Editing a nanobody against an isochorismatase hydrolase

The chemical problem on this isochorismatase hydrolase from Eubacteriales was to cover exposed hydrophobic side chains while accommodating the lysines, arginine and backbone polar groups among them. All structures and outcomes here are in silico predictions drawn from a modelled interface, and none was measured.

Target: MAKAVIVIDMQNICVGDAHAKFFKYNNKELIAAVNKVIKDNEGNPIFYILNIMKDNLINKLAPFKAFEGSENVELVNTLEVVSNYFFKKYKSDAFTNPKLKEKLDELNIDEIEVIGVDGGGCVALTALGAIKAGYKVTINTDAIGTMFHKRANKYNEKLKKLGAKFI

Starting nanobody: QVQLVESGGGLVQAGDSLRLSCAASGRESEILTEGWFRQAPGKERERVASITTFGGDTDYADSVKGRFTISRDNAKRTLYLQMNTLKPEDTAVYYCAAFDFARQVYWGQGTQVTVSS

Predicted starting complex, target first:
């Protein structure tokens, strides 16, 4: 059984010192928790998912500006970057990028741990997408930042019923 | 799935006020941001104002700042746009829009606002 870690949206816009007003995480503590998971998974592939928005009419409703090419979309510089597995997503579920499953299958991954932000948003939807794609899913709540607690609770109950492991 | 229905458009004089309403139904708990767009004749649709469902943070186009106010009545599941000091340049079809956590956008059918000089 081969495991990977998927790091969701640990970008300047979300968790950096100059993050968008919309995002309200305990940034330093969250980054430290994410880095601990990365270090604890030495020898396992680490995947970095970048939330990107095209500068178009629809995305002008987004509560933050994550346009391609800006410093806002870069991973925070204090994040442990230990691999070259970077994948962009333009939807909340990272598995809408077909290259993600393609690389995971190439590496014979059958279990993933999902960490990052937000526990009621991209993390939850990606975890559901991973189950639909056929992976065993582990949720590490210590390394997940959550602003949308009611939504996170609802999705976590669904994930438990679908067999996700919570640690 | 979210359904949006606008009302409150009409013909008014420059300097008048008008209040638009947008009733939302369906999976409302999946909505992250709501907003108003407009499209004037021969022009591209543009964002006018937006409000987040969590925290109530607002954002406005420069052309309407200080004149327009977006608000939401959560109990009525209704989004409002209060438009004060209307100008002929505000003449457009106004659209209600919602943006969900999956990044799906939902549009209303639009309501006409006409401001005569």
């Amino acid at each position: 059984m081969a495991k990977a870690v998927i790091v969701i949206d640990m970008q300047n816009i979300c968790v950096g010192d100059a993050h968008a007003k919309f995002f309200k995480y305990n940034n330093k503590e969250l980054i430290a928790a994410v880095n601990k998971v990365i270090k604890d998974n030495e020898g396992n592939p680490i995947f970095y998912i970048l939330n990107i928005m095209k500068d178009n009419l629809i995305n002008k409703l987004a509560p933050f500006k994550a346009f391609e090419g800006s410093e806002n979309v870069e991973l925070v510089n204090t994040l442990e970057v230990v691999s070259n597995y970077f994948f962009k997503k333009y939807k909340s579920d990272a598995f809408t990028n077909p290259k993600l499953k393609e690389k995971l299958d190439e590496l014979n991954i059958d279990e993933i741990e999902v960490i990052g932000v937000d526990g009621g948003g991209c993390v939850a939807l990606t975890a559901l997408g991973a189950i639909k794609a056929g992976y065993k899913v582990t949720i590490n709540t210590d390394a997940i930042g959550t602003m949308f607690h009611k939504r996170a609770n609802k999705y976590n109950e669904k994930l438990k019923k679908l067999g996700a492991k919570f640690i | 799935q979210v359904q949006l229905v606008e009302s409150g458009g009409g013909l008014v004089q420059a300097g008048d006020s008008l209040r638009l309403s947008c009733a939302a139904s369906g999976r409302e708990s999946e909505i992250l941001t709501e907003g108003w767009f407009r499209q004037a004749p021969g022009k591209e649709r543009e964002r006018v104002a937006s409000i987040t469902t969590f925290g109530g943070d607002t954002d406005y186009a420069d052309s309407v700042k200080g004149r327009f106010t977006i608000s939401r009545d959560n109990a009525k599941r209704t989004l409002y746009l209060q438009m004060n000091t209307l100008k002929p340049e505000d003449t457009a079809v106004y659209y209600c829009a919602a943006f969900d956590f999956a990044r799906q956008v939902y549009w209303g059918q639009g309501t006409q606002v006409t401001v005569s000089s």

Numbering is sequential along each chain rather than by an antibody scheme, and all edits were to the binder. In the starting model, CDR1 and CDR2 lay against target Phe22 and Phe148, the framework covered target Leu57 and Leu61, and CDR3 reached target residues Tyr90 to Ser92. This design was the first running best.

1. With p.Gly35Leu + p.Ala98Glu, the modelled interface deteriorated sharply. The original residues, in CDR1 and CDR3, only grazed target Leu61, and the variant could not be placed reliably. Added bulk or a buried charge may have been responsible, but the edits were not tested separately.

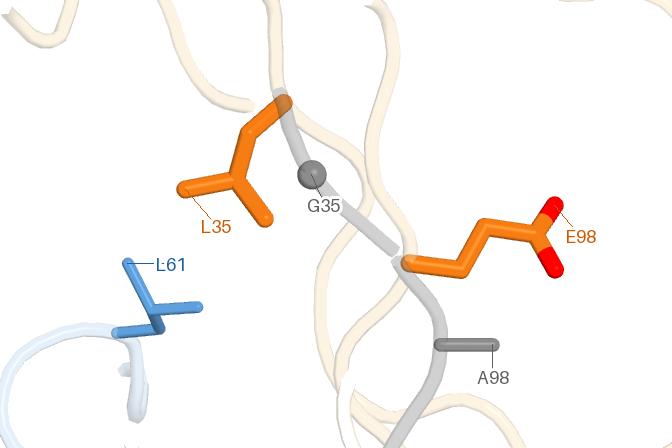
The p.Gly35Leu + p.Ala98Glu edits by target Leu61, with old side chains in gray, new ones in orange and target residues in blue. These views use one predicted model apiece and draw its polar contacts as dashes; a bond that most other predictions lack is treated as absent in the text.

2. The combination p.Gly35Asn + p.Phe99Gln + p.Phe101Glu was predicted to diminish binding. In CDR3, Phe99 had covered target Ile58, Leu61 and Ala62, and Phe101 had lain against target Phe148 and Arg151. The binder changed pose: Asn35 and Gln99 met target Pro63, while Glu101 hydrogen-bonded to target Ser92 and Cys122 but approached the like-charged target Asp9. Polar groups probably replaced the rings poorly.

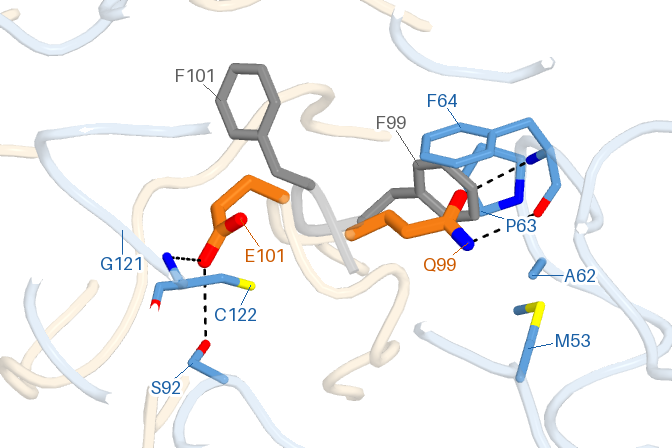
The p.Phe101Glu and p.Phe99Gln edits near target Pro63, Phe64, Ser92 and Cys122, with the old binder laid onto the new pose.

3. The pair p.Thr33Ser + p.Ala98Leu underperformed in silico. In CDR1, Ser33 kept threonine's hydrogen bond to the backbone of target Leu61 but lost the packing against that residue. Leu98 made no more contact than alanine had, and binder Arg103 left target Met53. Either edit could have been at fault.

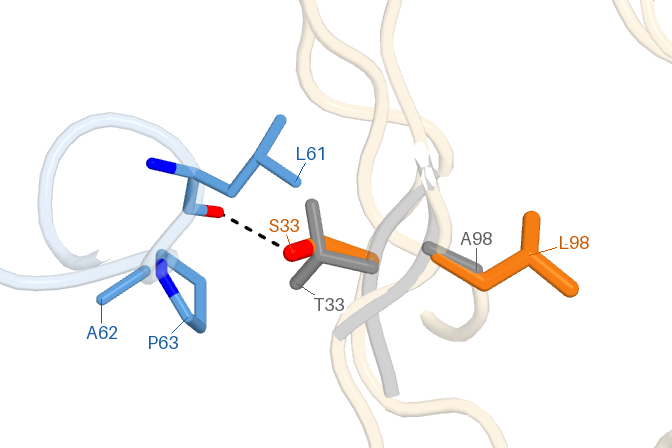
The p.Thr33Ser + p.Ala98Leu edits beside target Leu61, Ala62 and Pro63.

4. The edit p.Gln104Asp gave a predicted gain. The CDR3 glutamine had no lasting partner, whereas aspartate formed a salt bridge with target Lys91. Binder Ala102 also gained a backbone-to-backbone hydrogen bond with target Ser92, suggesting that the charge pair helped seat the loop. This became the running best.

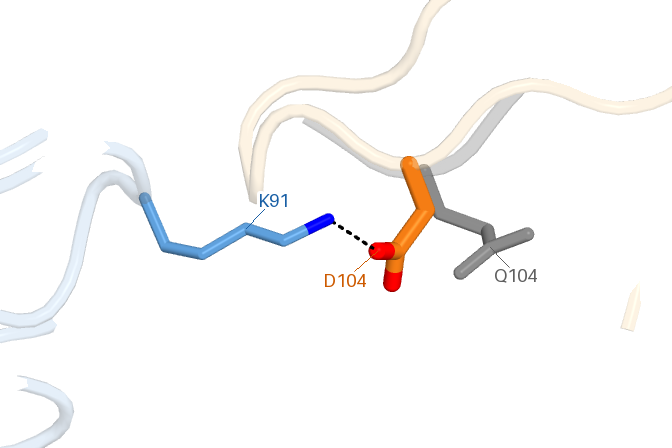
The p.Gln104Asp edit beside target Lys91.

5. For p.Phe101Ser + p.Arg103Trp, the predicted effect was strongly negative, and no reliable pose emerged. The edits removed the ring resting on target Phe148 and Arg151, along with an arginine that hydrogen-bonded to target Asn51 and the backbone of target Ile52 and Tyr90. Losing nonpolar and polar anchors together was plausibly too much.

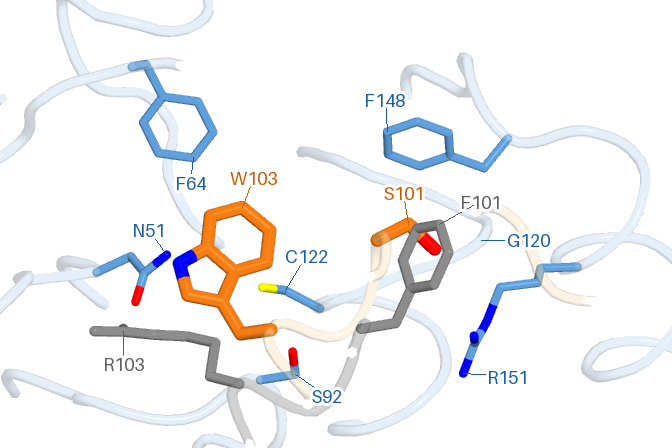
The p.Arg103Trp + p.Phe101Ser edits with target Asn51, Ser92, Phe148 and Arg151.

6. Next, p.Phe101Leu + p.Val105Arg produced a predicted loss. Leu101 kept the backbone hydrogen bond to target Ser92 but traded target Phe148 and Arg151 for Gly121, Leu125 and Tyr155. Arg105 touched target Ile58, as valine had. The missing aromatic contact may have mattered, as may the extra positive charge near a lysine-rich surface.

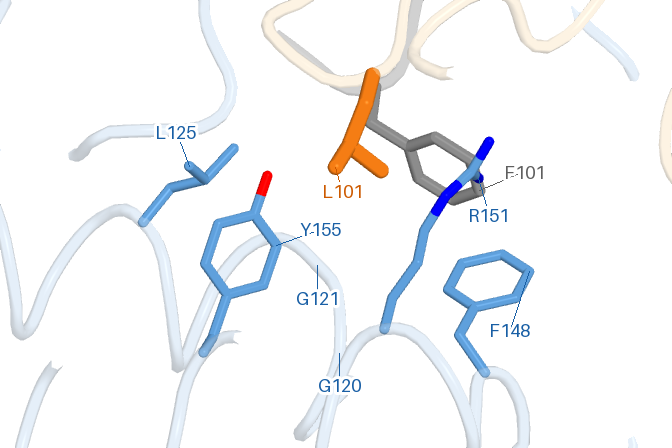
The p.Phe101Leu edit among target Gly121, Leu125, Phe148, Arg151 and Tyr155.

7. The modelled interface deteriorated with p.Leu32Ile + p.Phe54Val + p.Arg103Glu. Ile32 preserved CDR1 contact with target Phe22 and Pro63, but Val54 in CDR2 no longer reached target Phe148. Glu103 formed a salt bridge with target Lys89 while giving up arginine's bonds to the target backbone at Ile52 and Tyr90, and binder Thr33 lost its hydrogen bond. An attractive charge pair did not rescue the combination.

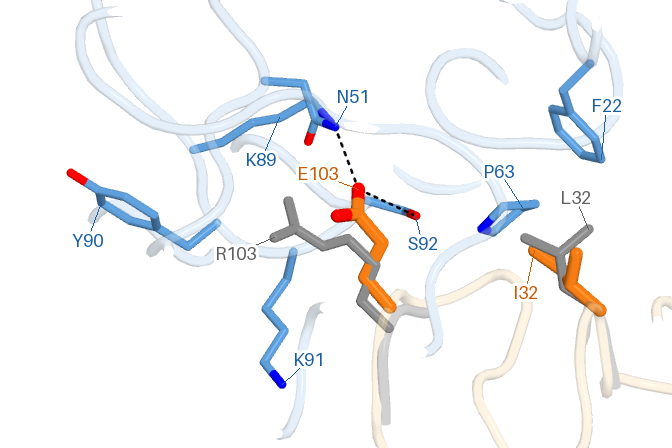
The p.Arg103Glu and p.Leu32Ile edits with target Phe22, Asn51, Pro63, Lys89 and Ser92.

8. On its own, p.Ala102Pro caused a large predicted loss and left the pose uncertain. Alanine had shared a backbone hydrogen bond with target Ser92. Proline lacks an amide hydrogen and restricts backbone angles, and either property could have broken that pairing.

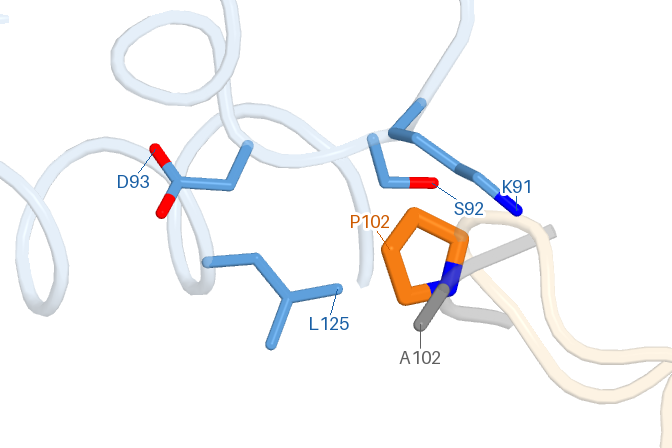
The p.Ala102Pro edit near target Lys91, Ser92 and Asp93, with the variant laid onto the earlier design's pose.

9. The pair p.Phe54Ile + p.Phe99Leu left predicted binding essentially unchanged. Ile54 still met target Phe148, and Leu99 still covered target Leu61 and Ala62. Aliphatic side chains apparently sufficed at both positions, but the running best was retained.

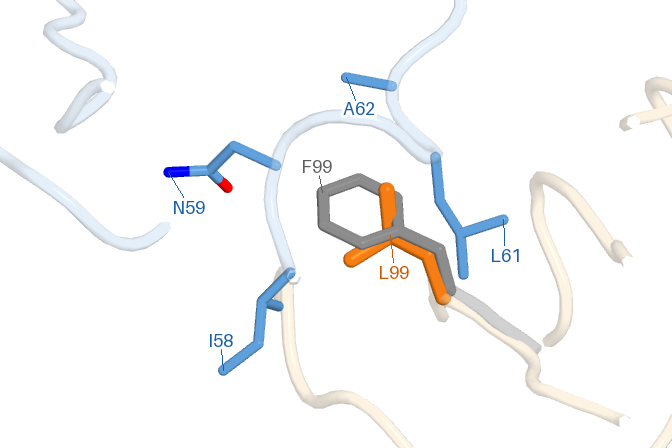
The p.Phe99Leu edit beside target Ile58, Leu61 and Ala62.

10. With p.Phe99Trp, the predicted effect was neutral. The larger ring added target Pro63 to its contacts with Leu61 and Ala62, while binder Arg103 lost touch with target Met53. The extra coverage brought no net benefit, and Phe99 stayed.

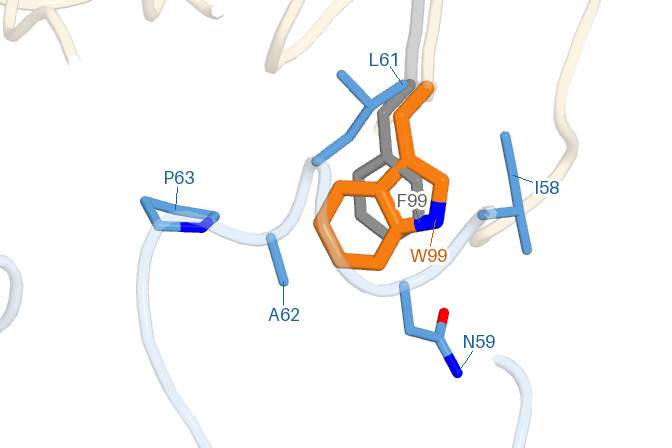
The p.Phe99Trp edit beside target Leu61, Ala62 and Pro63.

11. Together, p.Asp57Glu + p.Arg103Gln + p.Val105Asp outperformed the running best in silico. In CDR2, the longer Glu57 reached target Lys24 for a salt bridge that aspartate had not made. Gln103 kept a hydrogen bond to target Asn51 and traded the bonds to target Ile52 and Tyr90 for one to Ser92, while Asp105 stayed against target Ile58. A more negative binder may have suited the surrounding lysines, though no edit could be credited alone. All were carried forward.

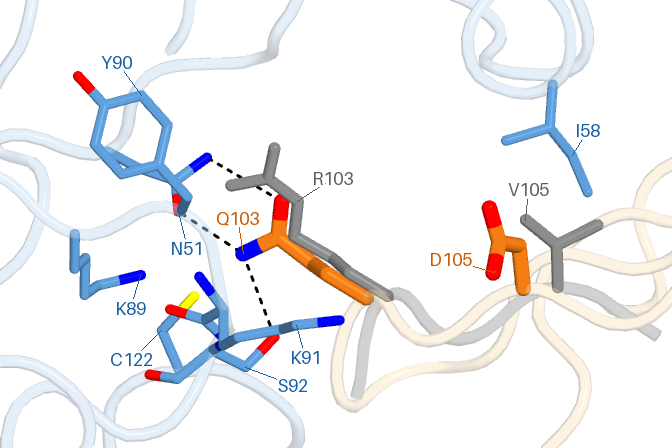
The p.Arg103Gln and p.Val105Asp edits with target Asn51, Ile58, Lys91 and Ser92.

12. The set p.Gly35Ser + p.Ser50Phe + p.Asp105Phe was predicted to diminish binding greatly. Ser35 found no stable partner, Phe50 in CDR2 met target Pro63 where serine had touched Leu61, and Phe105 covered target Ile58 and Leu61. Binder Thr33, Arg47 and Thr52 all lost packing, suggesting that the new rings displaced their neighbours.

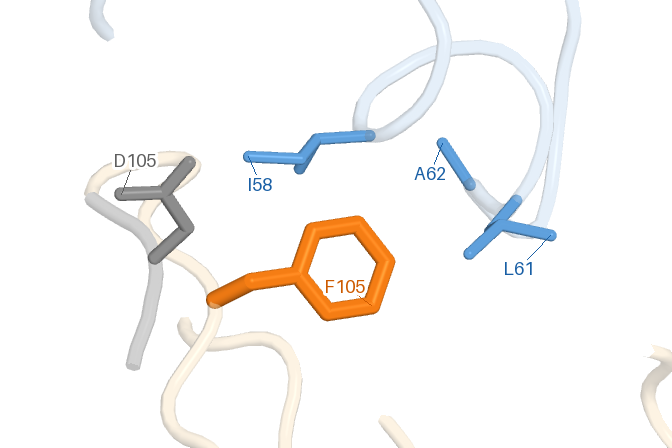
The p.Asp105Phe edit beside target Ile58, Leu61 and Ala62.

13. Alone, p.Phe54Val made no appreciable difference in silico and was not kept. Valine held on to target Phe148 and gave up target Met147. The ring thus seemed dispensable, hinting that the other edits mattered more in trial 7.

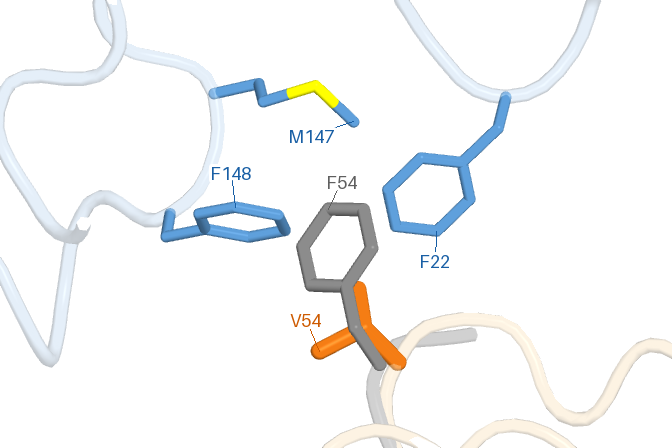
The p.Phe54Val edit near target Phe22, Met147 and Phe148.

14. After p.Tyr106Arg, the modelled interface deteriorated severely. Both residues only brushed target Ile58, so direct contacts did not explain the result. Elsewhere, binder Glu30 lost its salt bridge to target Lys154, and binder Arg47 left target Lys60. The tyrosine may have supported the shape of CDR3, or the added charge may have been unwelcome.

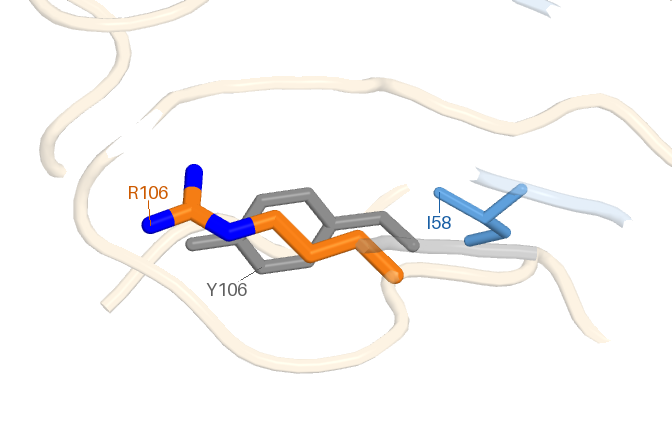
The p.Tyr106Arg edit near target Ile58.

15. The predicted effect of p.Thr52Ile + p.Gln103Arg was positive. In CDR2, the more hydrophobic Ile52 touched target Phe22 as well as Pro63. The restored Arg103 again bonded to the target backbone at Ile52 and Tyr90, despite the like charge of target Lys89 nearby. Binder Thr33 regained its hydrogen bond, while binder Glu57 lost its salt bridge. Either edit may have driven the gain, and both entered the running best.

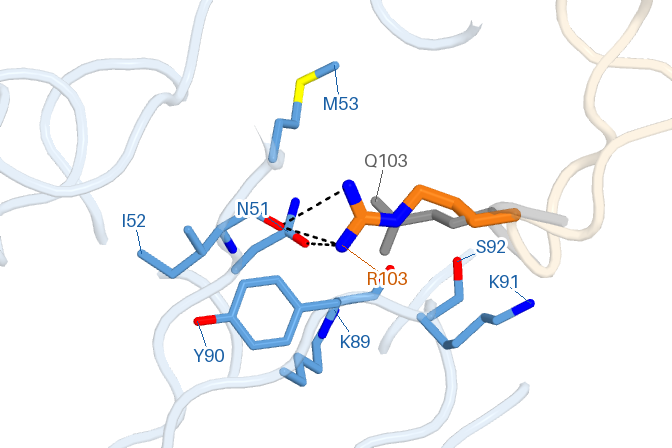
The p.Gln103Arg edit with target Asn51, Ile52, Lys89, Tyr90 and Lys91.

16. In silico, p.Ala98Pro + p.Arg103Asn underperformed badly. Pro98, like alanine, made only glancing contact with target Ile58 and Leu61. The shorter Asn103 left target Asn51 and Lys91, bonding instead to target Asn59 and the backbone of target Lys54 and Tyr90. Binder Glu30, Arg47 and Ser50 also lost contacts, consistent with a distorted CDR3 shifting the interface.

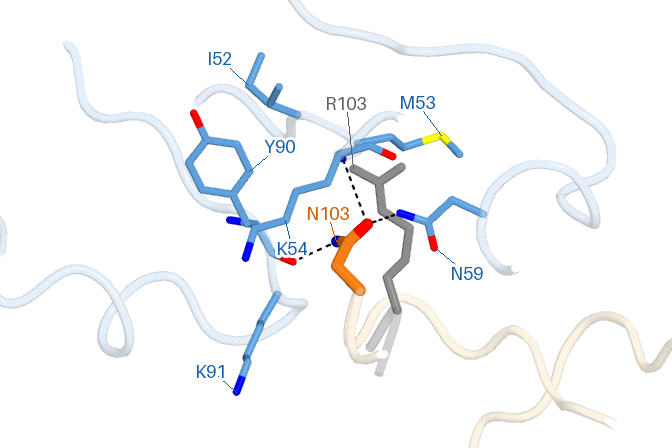
The p.Arg103Asn edit near target Lys54, Asn59, Tyr90 and Lys91, with the old binder laid onto the new pose.

17. The pair p.Thr33Ser + p.Phe54Ser was predicted to boost binding and became the running best. Ser33 kept both the backbone hydrogen bond and the packing at target Leu61, while Ser54 largely withdrew from target Phe148. The contacts did not explain the gain, but it suggested that Leu98 had been the likelier problem in trial 3.

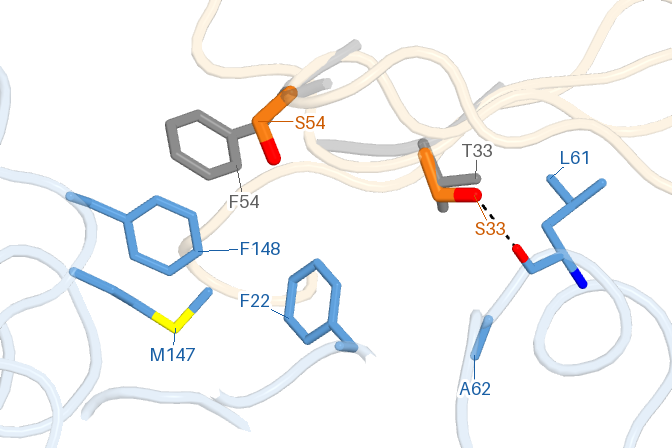
The p.Thr33Ser + p.Phe54Ser edits with target Phe22, Leu61 and Phe148.

18. On this background, p.Phe99Trp gave a predicted loss. Tryptophan added contact with target Pro63 and a hydrogen bond to target Asn59, but binder Arg103 lost its own bond to that asparagine, and binder Arg47 and Ser50 left target Leu61. Since the same edit was neutral in trial 10, room for the larger ring apparently depended on its neighbours.

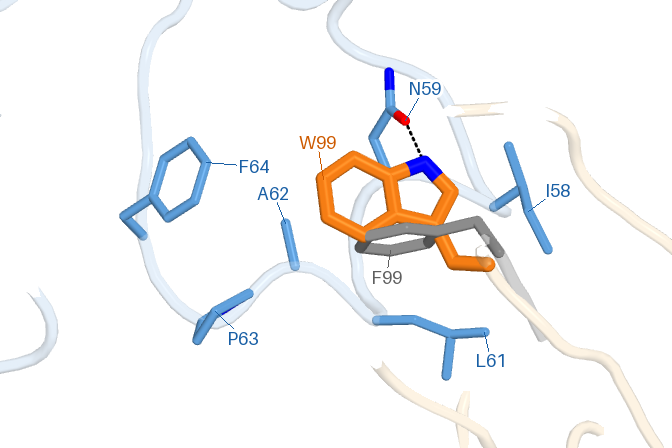
The p.Phe99Trp edit with target Asn59, Leu61, Ala62 and Pro63.

The overall best came from trial 17 and carried p.Thr33Ser + p.Thr52Ile + p.Phe54Ser + p.Asp57Glu + p.Gln104Asp + p.Val105Asp. It far outperformed the starting design in silico, with a confidently modelled interface.

Final nanobody: QVQLVESGGGLVQAGDSLRLSCAASGRESEILSEGWFRQAPGKERERVASIITSGGETDYADSVKGRFTISRDNAKRTLYLQMNTLKPEDTAVYYCAAFDFARDDYWGQGTQVTVSS

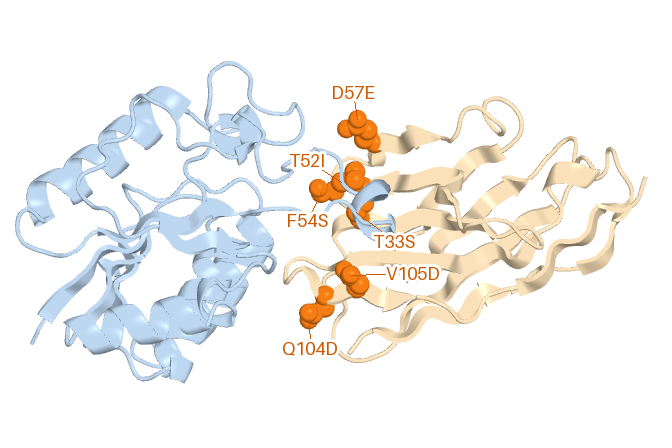
The final complex, with the target in pale blue, the binder in pale orange and side chains that differ from the start as orange spheres.

The predictions favor a binder that covers target Leu57, Ile58 and Leu61, here using framework Phe37 and Trp107 plus a medium-sized hydrophobic residue at 99. Binder Leu32 and Ile52 cover target Phe22 and Pro63, and serine at 33 suffices to bond to the target backbone. Position 54 needs no ring, whereas every variant lacking Phe101, which lies against target Phe148 and Arg151, fared worse, though always alongside other edits.

On the polar side, the models favor aspartate at binder position 104 facing target Lys91, the clearest isolated gain, and retain binder Glu30 against target Arg151 and Lys154. Position 102 appears to need a backbone free to pair with target Ser92, and 103 suits a long hydrogen-bond donor such as arginine or glutamine. The predictions disfavor proline at 102, arginine at 106 and, depending on context, tryptophan at 99. With less certainty, since those edits came in combinations, they also argue against enlarging binder Gly35, Ser50 or Ala98.